Q: What is the target?

A: It is bacterial holo-[acyl-carrier-protein] synthase, which attaches the phosphopantetheine arm to acyl carrier protein. The binder is a 120-residue nanobody.

Q: Here are the starting sequences, each numbered sequentially along its chain.

Target: MIVGLGIDVARVDRIEDYLNRFGDRFIARVCTESEQREAARYSHTKSKANHLAGRIAAKEAASKALGTGFSGGVSWKDFEIVRQAGGCPLLRATGVAAQKMSQRGVSNVVLSISHDGGIAAAVVVFEGE

Nanobody: EVQLVESGGGLVQPGGSLRLSCAASGFSISNYVMAWFRQAPGKEREFVAESLGPDDPNYGASVVGRFTMSRDDSKNTVYLQMNSLRAEDTAVYYCAAVGLGSSPDAPDYWGQGTLVTVSS

Predicted complex (target, then binder):
């Protein structure tokens, strides 16, 4: 049964602006340490912004699927996007986000990310029961 | 509903100090870039300060060294401590919130503003 659904889009040029203004402090605010190491593999700001836009869209979509946004103790670092073998993204949750997901009976999370035209889009579905 | 409500404005003499507050409701500031802007009569809106987190504010050139921005995420409030005030600091001061997935130049939310007048 679907117990949550979220969608979000993020513009790559806007993430690039944050990287130019805040540098690594922006990445450190929104990314787990594992995600920061993955982002560091991108040497050019534009390609790093494109990568991060997908992660940011996924986390915003997850917060919408949870129904909280980034409120009630739910933060960016409560969500982690992990690359599986074969390149498929997986969403993990910890902390307050994980607690709220458990309270809602979430047993499975489906994530899809797509990039085109300077935009990253992400869809998150929470399944339960 | 989302609101940003500024307070603490008023009349102050040159060289004086004021502390502005901006209380947010309907969202958590911990996940936003919080910013202060000002608009003097007959002039365009000017960037004053921004904060991604408690320890990393950036400032506009006209206020650096004189103004200090801080935030208390647990109280959902940001502050602007304004010292060594000058006549050219006279303006309506606005609080703003910029979503991390949004344009850095296009805040998601604006407050109504609080007037600061620096005059003898």
């Amino acid at each position: 049964m679907i117990v949550g659904l979220g969608i979000d889009v993020a513009r790559v040029d806007r993430i690039e602006d944050y990287l130019n203004r805040f540098g690594d402090r922006f990445i450190a605010r929104v990314c787990t340490e594992s995600e920061q190491r993955e982002a560091a593999r991108y040497s050019h700001t534009k390609s790093k912004a494109n990568h991060l836009a997908g992660r940011i869209a996924a986390k915003e979509a997850a917060s919408k699927a949870l129904g909280t946004g980034f409120s009630g103790g739910v933060s960016w670092k409560d969500f982690e996007i992990v690359r599986q073998a074969g390149g498929c993204p997986l969403l993990r949750a910890t902390g307050v986000a994980a607690q709220k997901m458990s309270q809602r009976g979430v047993s499975n999370v489906v994530l899809s990310i797509s990039h085109d035209g300077g935009i990253a889009a992400a869809v998150v579905v929470f399944e339960g029961e | 509903e989302v609101q940003l409500v500024e307070s603490g404005g008023g009349l102050v003499q040159p060289g004086g100090s004021l502390r502005l507050s901006c209380a947010a409701s309907g969202f958590s500031i911990s996940n936003y870039v919080m910013a202060w802007f000002r608009q003097a009569p007959g002039k365009e809106r000017e960037f004053v300060a921004e904060s991604l987190g408690p320890d990393d504010p950036n400032y506009g050139a006209s206020v650096v060294g004189r103004f200090t921005m801080s935030r208390d995420d647990s109280k959902n409030t940001v502050y602007l401590q304004m010292n060594s005030l000058r006549a050219e600091d006279t303006a309506v001061y606005y609080c703003a919130a910029v979503g991390l997935g949004s344009s850095p130049d296009a805040p998601d939310y604006w407050g109504q503003g609080t007037l600061v007048t620096v005059s003898s």

Where is the site?

A: It is largely helical. The target presents aromatic Y18, F22, F26 and W76, arginines R14, R21, R25 and R29, and a loop carrying F70. All structures and outcomes here are predictions from a model, untested by experiment.

Q: What does the CDR1 swap V33W do? The binder's valine rests against target Y18 and F22.

A: It is predicted to impair binding. The model cannot place the nanobody reliably, perhaps because tryptophan is too large for this space. The starting design stays.

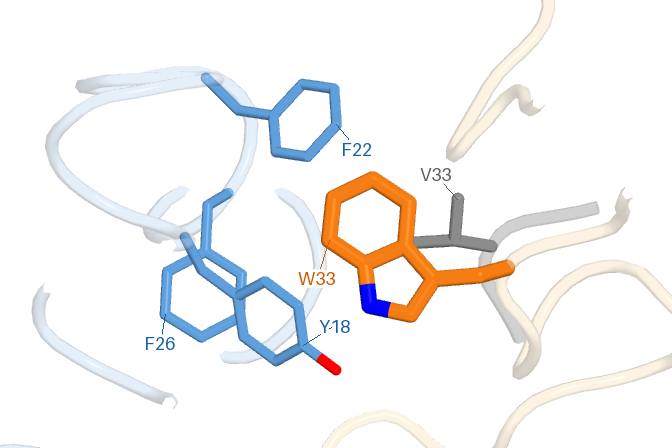
V33W near target Y18, F22 and F26, with the old side chain gray, the new one orange and target residues blue. Here and below, any dashes link polar atoms that lie close in one sampled model; the text goes by what most predictions agree on, which may be fewer bonds.

Q: What about Y32F+P104R? Y32 has no steady contact, while P104 in CDR3 lies against target R14, D17, Y18 and R21.

A: Predicted affinity increases, making this the best design so far. F32 grazes target F70, R104 sits near the like-charged target R21, and binder D56 loses a backbone hydrogen bond to target R25. These contacts do not explain the gain, and neither swap can be credited alone.

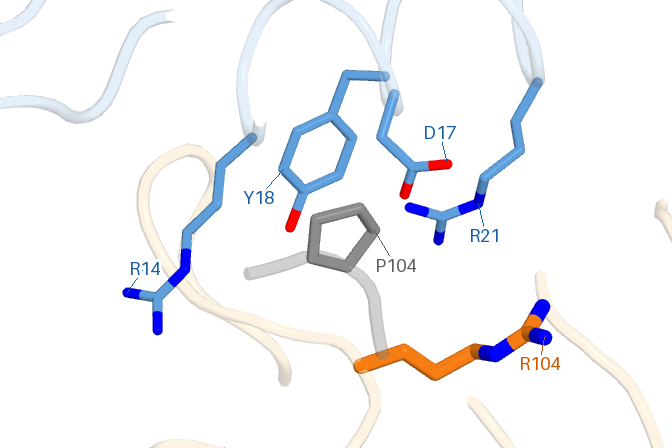
P104R with target R14, D17, Y18 and R21.

Q: Building on that, how does E50L+S103I fare? E50 in CDR2 forms a salt bridge with target R21 and touches F22; S103 only brushes target R14.

A: The calculation disfavors it, so it is dropped. L50 still touches R21 and F22, and I103 reaches target V9 and R11. However, the salt bridge goes, as do binder V33's contact with F22 and binder G99's hydrogen bond to target Y18. Those losses may outweigh the added packing.

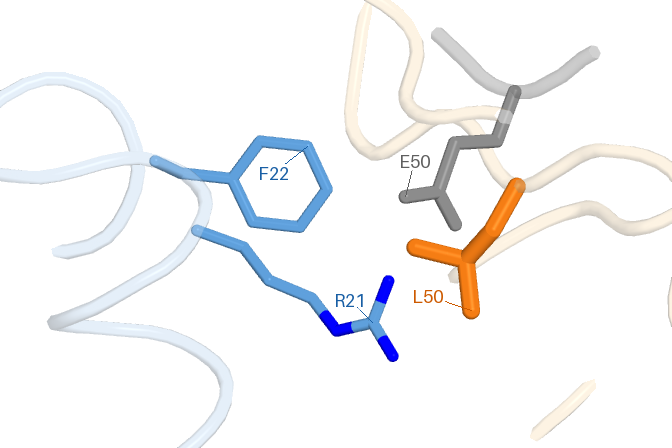
E50L with target R21 and F22.

Q: And V98I, where the CDR3 valine lightly touches target Y18?

A: This swap is expected to reduce affinity, and valine stays. I98 makes no steady target contact, so its extra carbon seems to offer nothing and may disturb the loop.

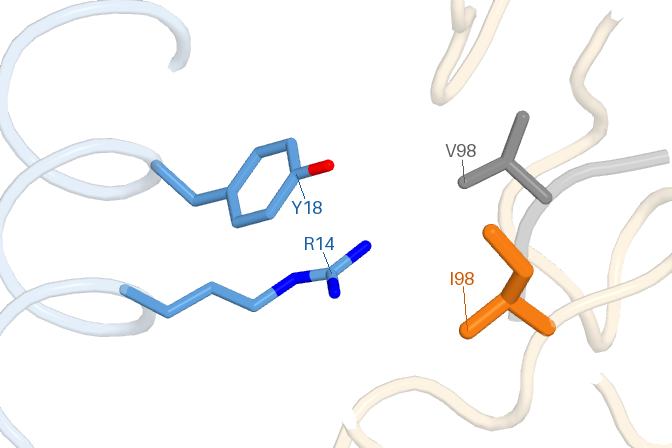
V98I with target R14 and Y18.

Q: Binder S30 in CDR1 just grazes target R29. What happens with S30F?

A: Predicted affinity is essentially unchanged, and serine is retained. F30 lies against R29 and hydrogen-bonds to it through the backbone. The position apparently has room for a ring but gains little from it.

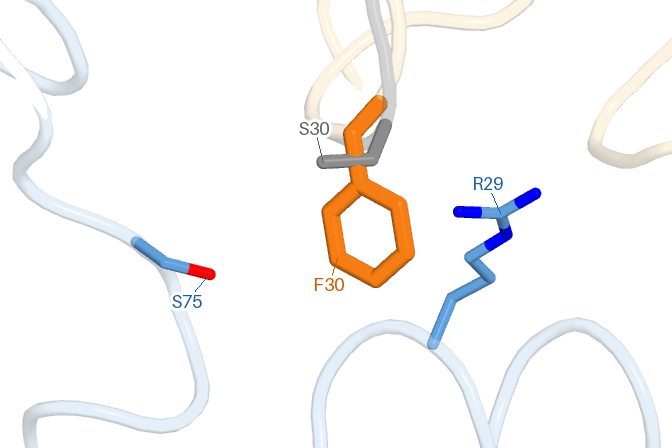
S30F with target R29 and S75.

Q: How about F32K+E50Y? F32 brushes target F70, and E50 pairs with target R21 while touching F22.

A: The pair is predicted to be very harmful and is discarded. No reliable binding arrangement emerges. Adding a positive charge and removing a negative one may suit this arginine-rich site poorly, though the two effects cannot be separated.

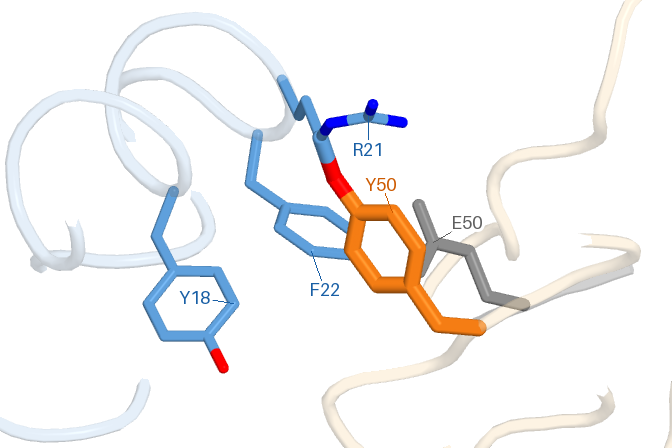
E50Y with target Y18, R21 and F22.

Q: What of N31F+D55W? Binder N31 nestles against target F70, S75 and W76, with hydrogen bonds to V74 and W76. D55 in CDR2 forms a salt bridge with target R25.

A: Predicted affinity decreases, so both original residues remain. The nanobody's placement becomes uncertain. Each swap replaces a well-paired polar side chain with a bulky aromatic one, and either could be responsible.

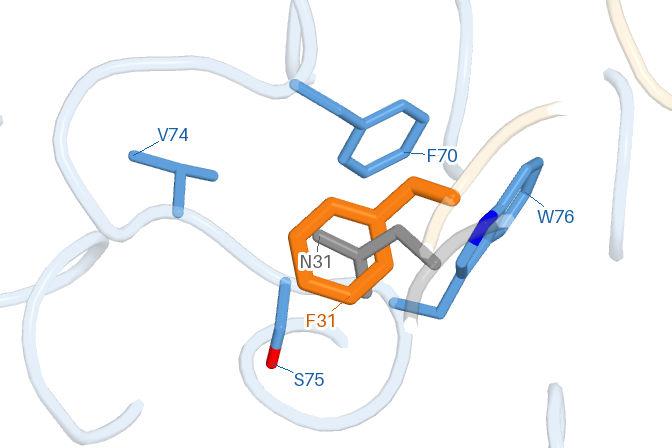
N31F with target F70, V74, S75 and W76.

Q: Binder V33 still contacts target Y18 and F22. What does V33I do?

A: It is predicted to be harmless but no help, and valine stays. I33 touches the same rings. Together with the tryptophan result, this suggests room for one extra carbon but not for a large ring system.

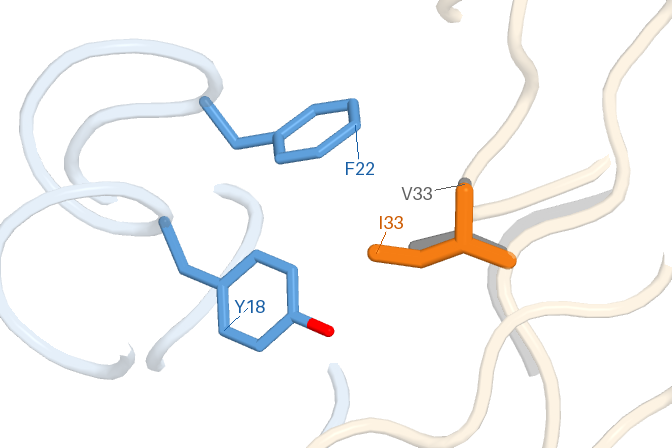
V33I with target Y18 and F22.

Q: And G101A? This CDR3 glycine sits at the edge of contact with target R14, Y18 and E60.

A: The calculation neither favors nor disfavors it, so glycine is kept. A101 also skims target I15 and I56, probably too lightly to matter.

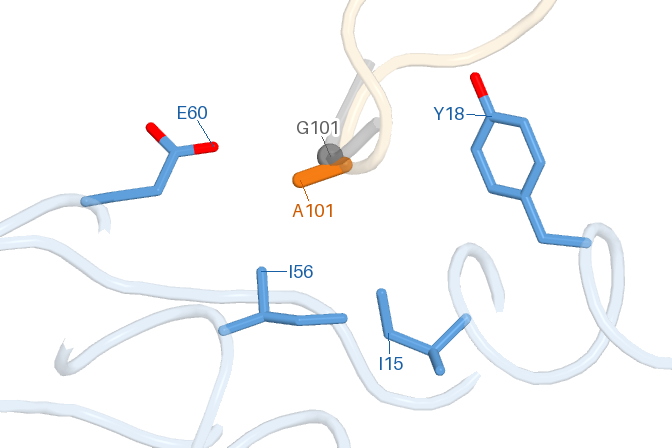
G101A with target I15, Y18, I56 and E60.

Q: What happens with F32D+N58E? F32 grazes target F70, and N58 in CDR2 hydrogen-bonds to the backbone of target R21.

A: This design is expected to reduce affinity sharply and is set aside. The model finds no dependable docking, so adding acids near a basic site is evidently not enough. Both designs with a charge at binder position 32 fare badly, hinting that it prefers a ring, but each carries a second swap.

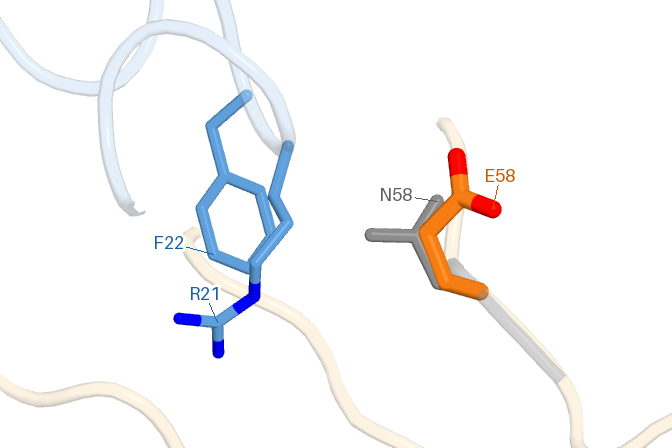
N58E, laid onto the earlier design's pose, with target R21 and F22.

Q: Binder R104 sits close to another positive charge, target R21. What does R104V do?

A: It is predicted to impair binding, and arginine stays. V104 only skims target R14 and R21, while binder V33 loses target F22 and binder G99 loses its hydrogen bond to target Y18. Arginine may support the loop's position despite the nearby like charge.

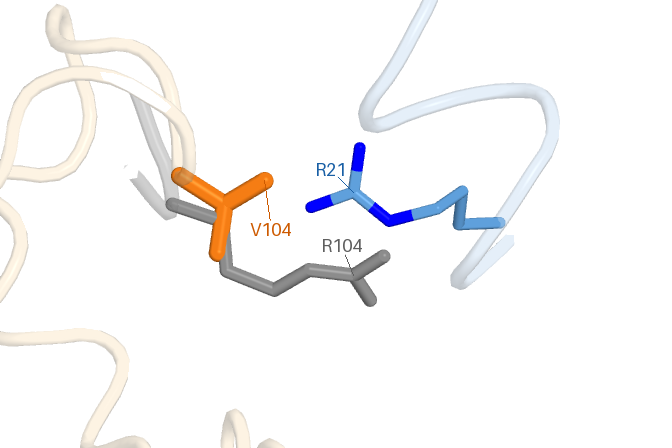
R104V with target R21.

Q: What about L100I? This CDR3 leucine fits against target F26, V30 and W76.

A: The calculation favors it, and it becomes the best design so far. I100 contacts target Y18, F26 and W76, and its backbone hydrogen-bonds to Y18 and E60. Binder L52 gains Y18, and binder E50 switches its salt bridge from target R21 to R14, though it and V33 lose F22. Branching closer to the backbone may seat the loop better among the aromatic rings.

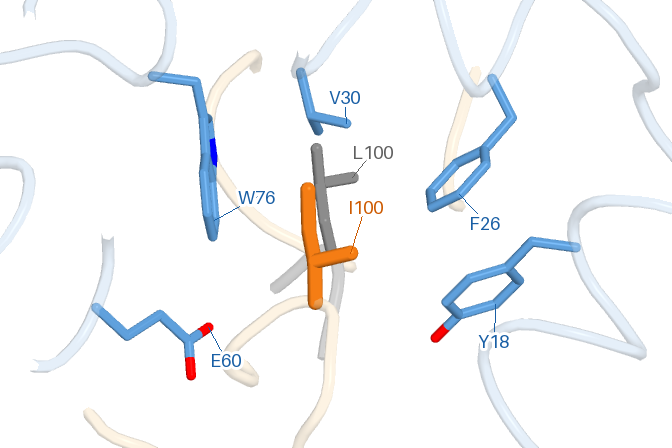
L100I with target Y18, F26, V30, E60 and W76.

Q: From there, how does F32Y+P54D fare? F32 now rests on target F70, and P54 in CDR2 has no steady partner.

A: Predicted affinity holds about level, and neither swap is adopted. Y32 keeps the contact and hydrogen-bonds to F70's backbone, while D54 just reaches target R25. Such polar contacts may only repay the cost of displacing water.

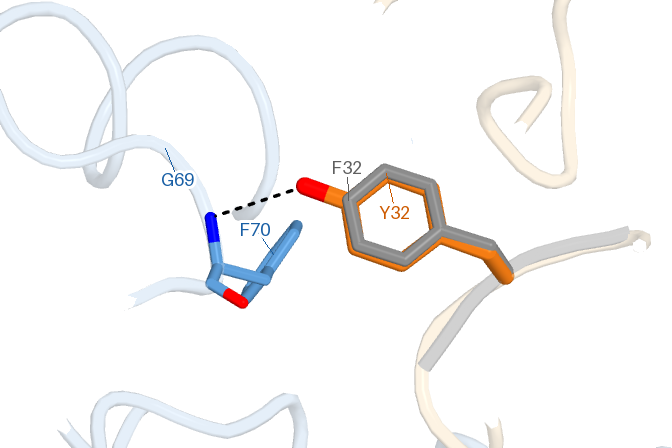
F32Y with target G69 and F70.

Q: And F32Y+R104E? F32 lies against target F70, and R104 is now near the like-charged target R14.

A: The combination is predicted to be harmful and is not kept. E104 makes a backbone hydrogen bond to R14, but binder E50 shifts from R14 back to target R21. Y32 has no steady contact, and binder G26 and F27 lose target G72 and S71. Given the R104V result, losing arginine is a plausible cause, although this design does not isolate it.

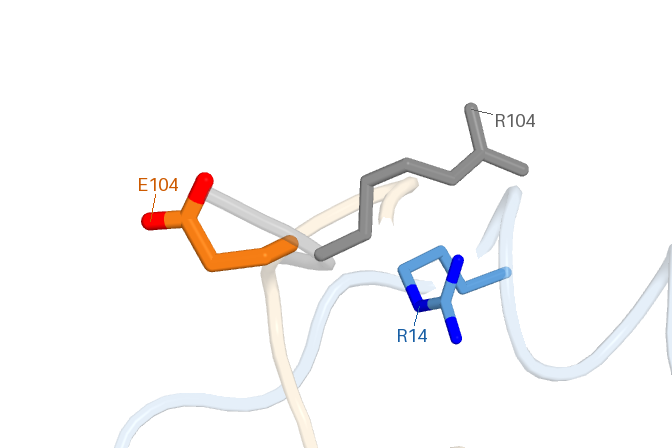
R104E with target R14.

Q: What does D56M do? The CDR2 aspartate touches target F22 and holds R21 through a salt bridge and a backbone hydrogen bond.

A: It is expected to enhance affinity, giving a new best design so far. M56 stretches across target F22, R25, F26 and R29, and binder I100 regains target V30. Flexible, nonpolar methionine probably covers the rings and arginine stems well enough to offset losing both its own salt bridge and binder D55's with R25.

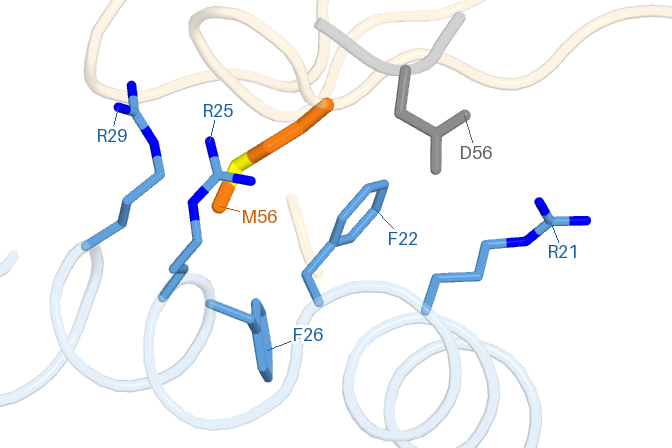
D56M with target R21, F22, R25, F26 and R29.

Q: With M56 in place, what about G53D? This CDR2 glycine makes only slight contact with target R29.

A: It is predicted to improve binding and is kept. D53 touches target F22 and forms a salt bridge with R25, which binder D55 also regains. M56 leaves R25 and R29 and hydrogen-bonds to target R21 through its backbone, while binder L52 picks up R29. The likely benefit is an acid placed where it can pair with R25.

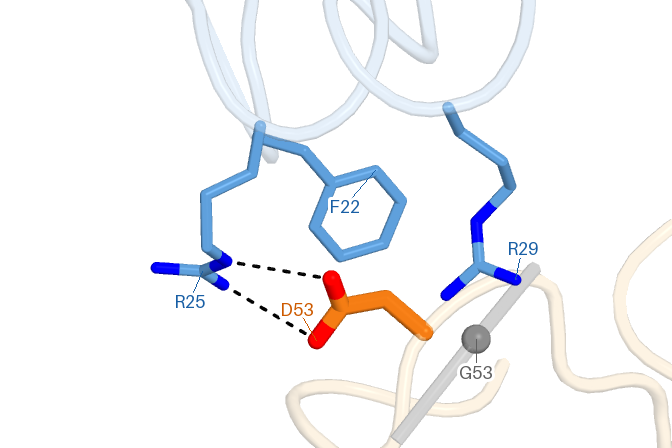
G53D with target F22, R25 and R29.

Q: Which design is best overall?

A: The one carrying Y32F+G53D+D56M+L100I+P104R. The calculation strongly favors it over the start and models its interface confidently.

Final sequence: EVQLVESGGGLVQPGGSLRLSCAASGFSISNFVMAWFRQAPGKEREFVAESLDPDMPNYGASVVGRFTMSRDDSKNTVYLQMNSLRAEDTAVYYCAAVGIGSSRDAPDYWGQGTLVTVSS

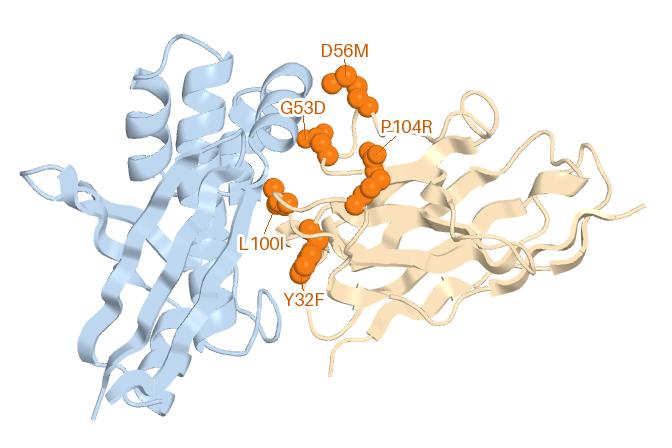
The final complex, with the target pale blue, the binder pale orange and side chains that differ from the start as orange spheres.

Q: What does this target want from a binder?

A: The predictions favor medium-sized nonpolar side chains against its aromatic patch: binder I100 against target Y18, F26, V30 and W76, with binder L52 and M56 around target F22. They favor acids where an arginine is within reach, with binder D53 and D55 at target R25, E50 at R14 and framework D73 at R29. In CDR1, they favor keeping polar N31 by target V74 and W76, and a ring at position 32 by target F70.

They argue against tryptophan at binder position 33, isoleucine at 98 and replacing R104 with valine. Less certainly, because the swaps come in pairs, they discourage charge at 32, bulky rings at 31 and 55, and removing the acid at 50. Charge matching alone is a poor guide: methionine is favored over a salt-bridging aspartate at 56, and arginine is retained at 104 beside a like charge.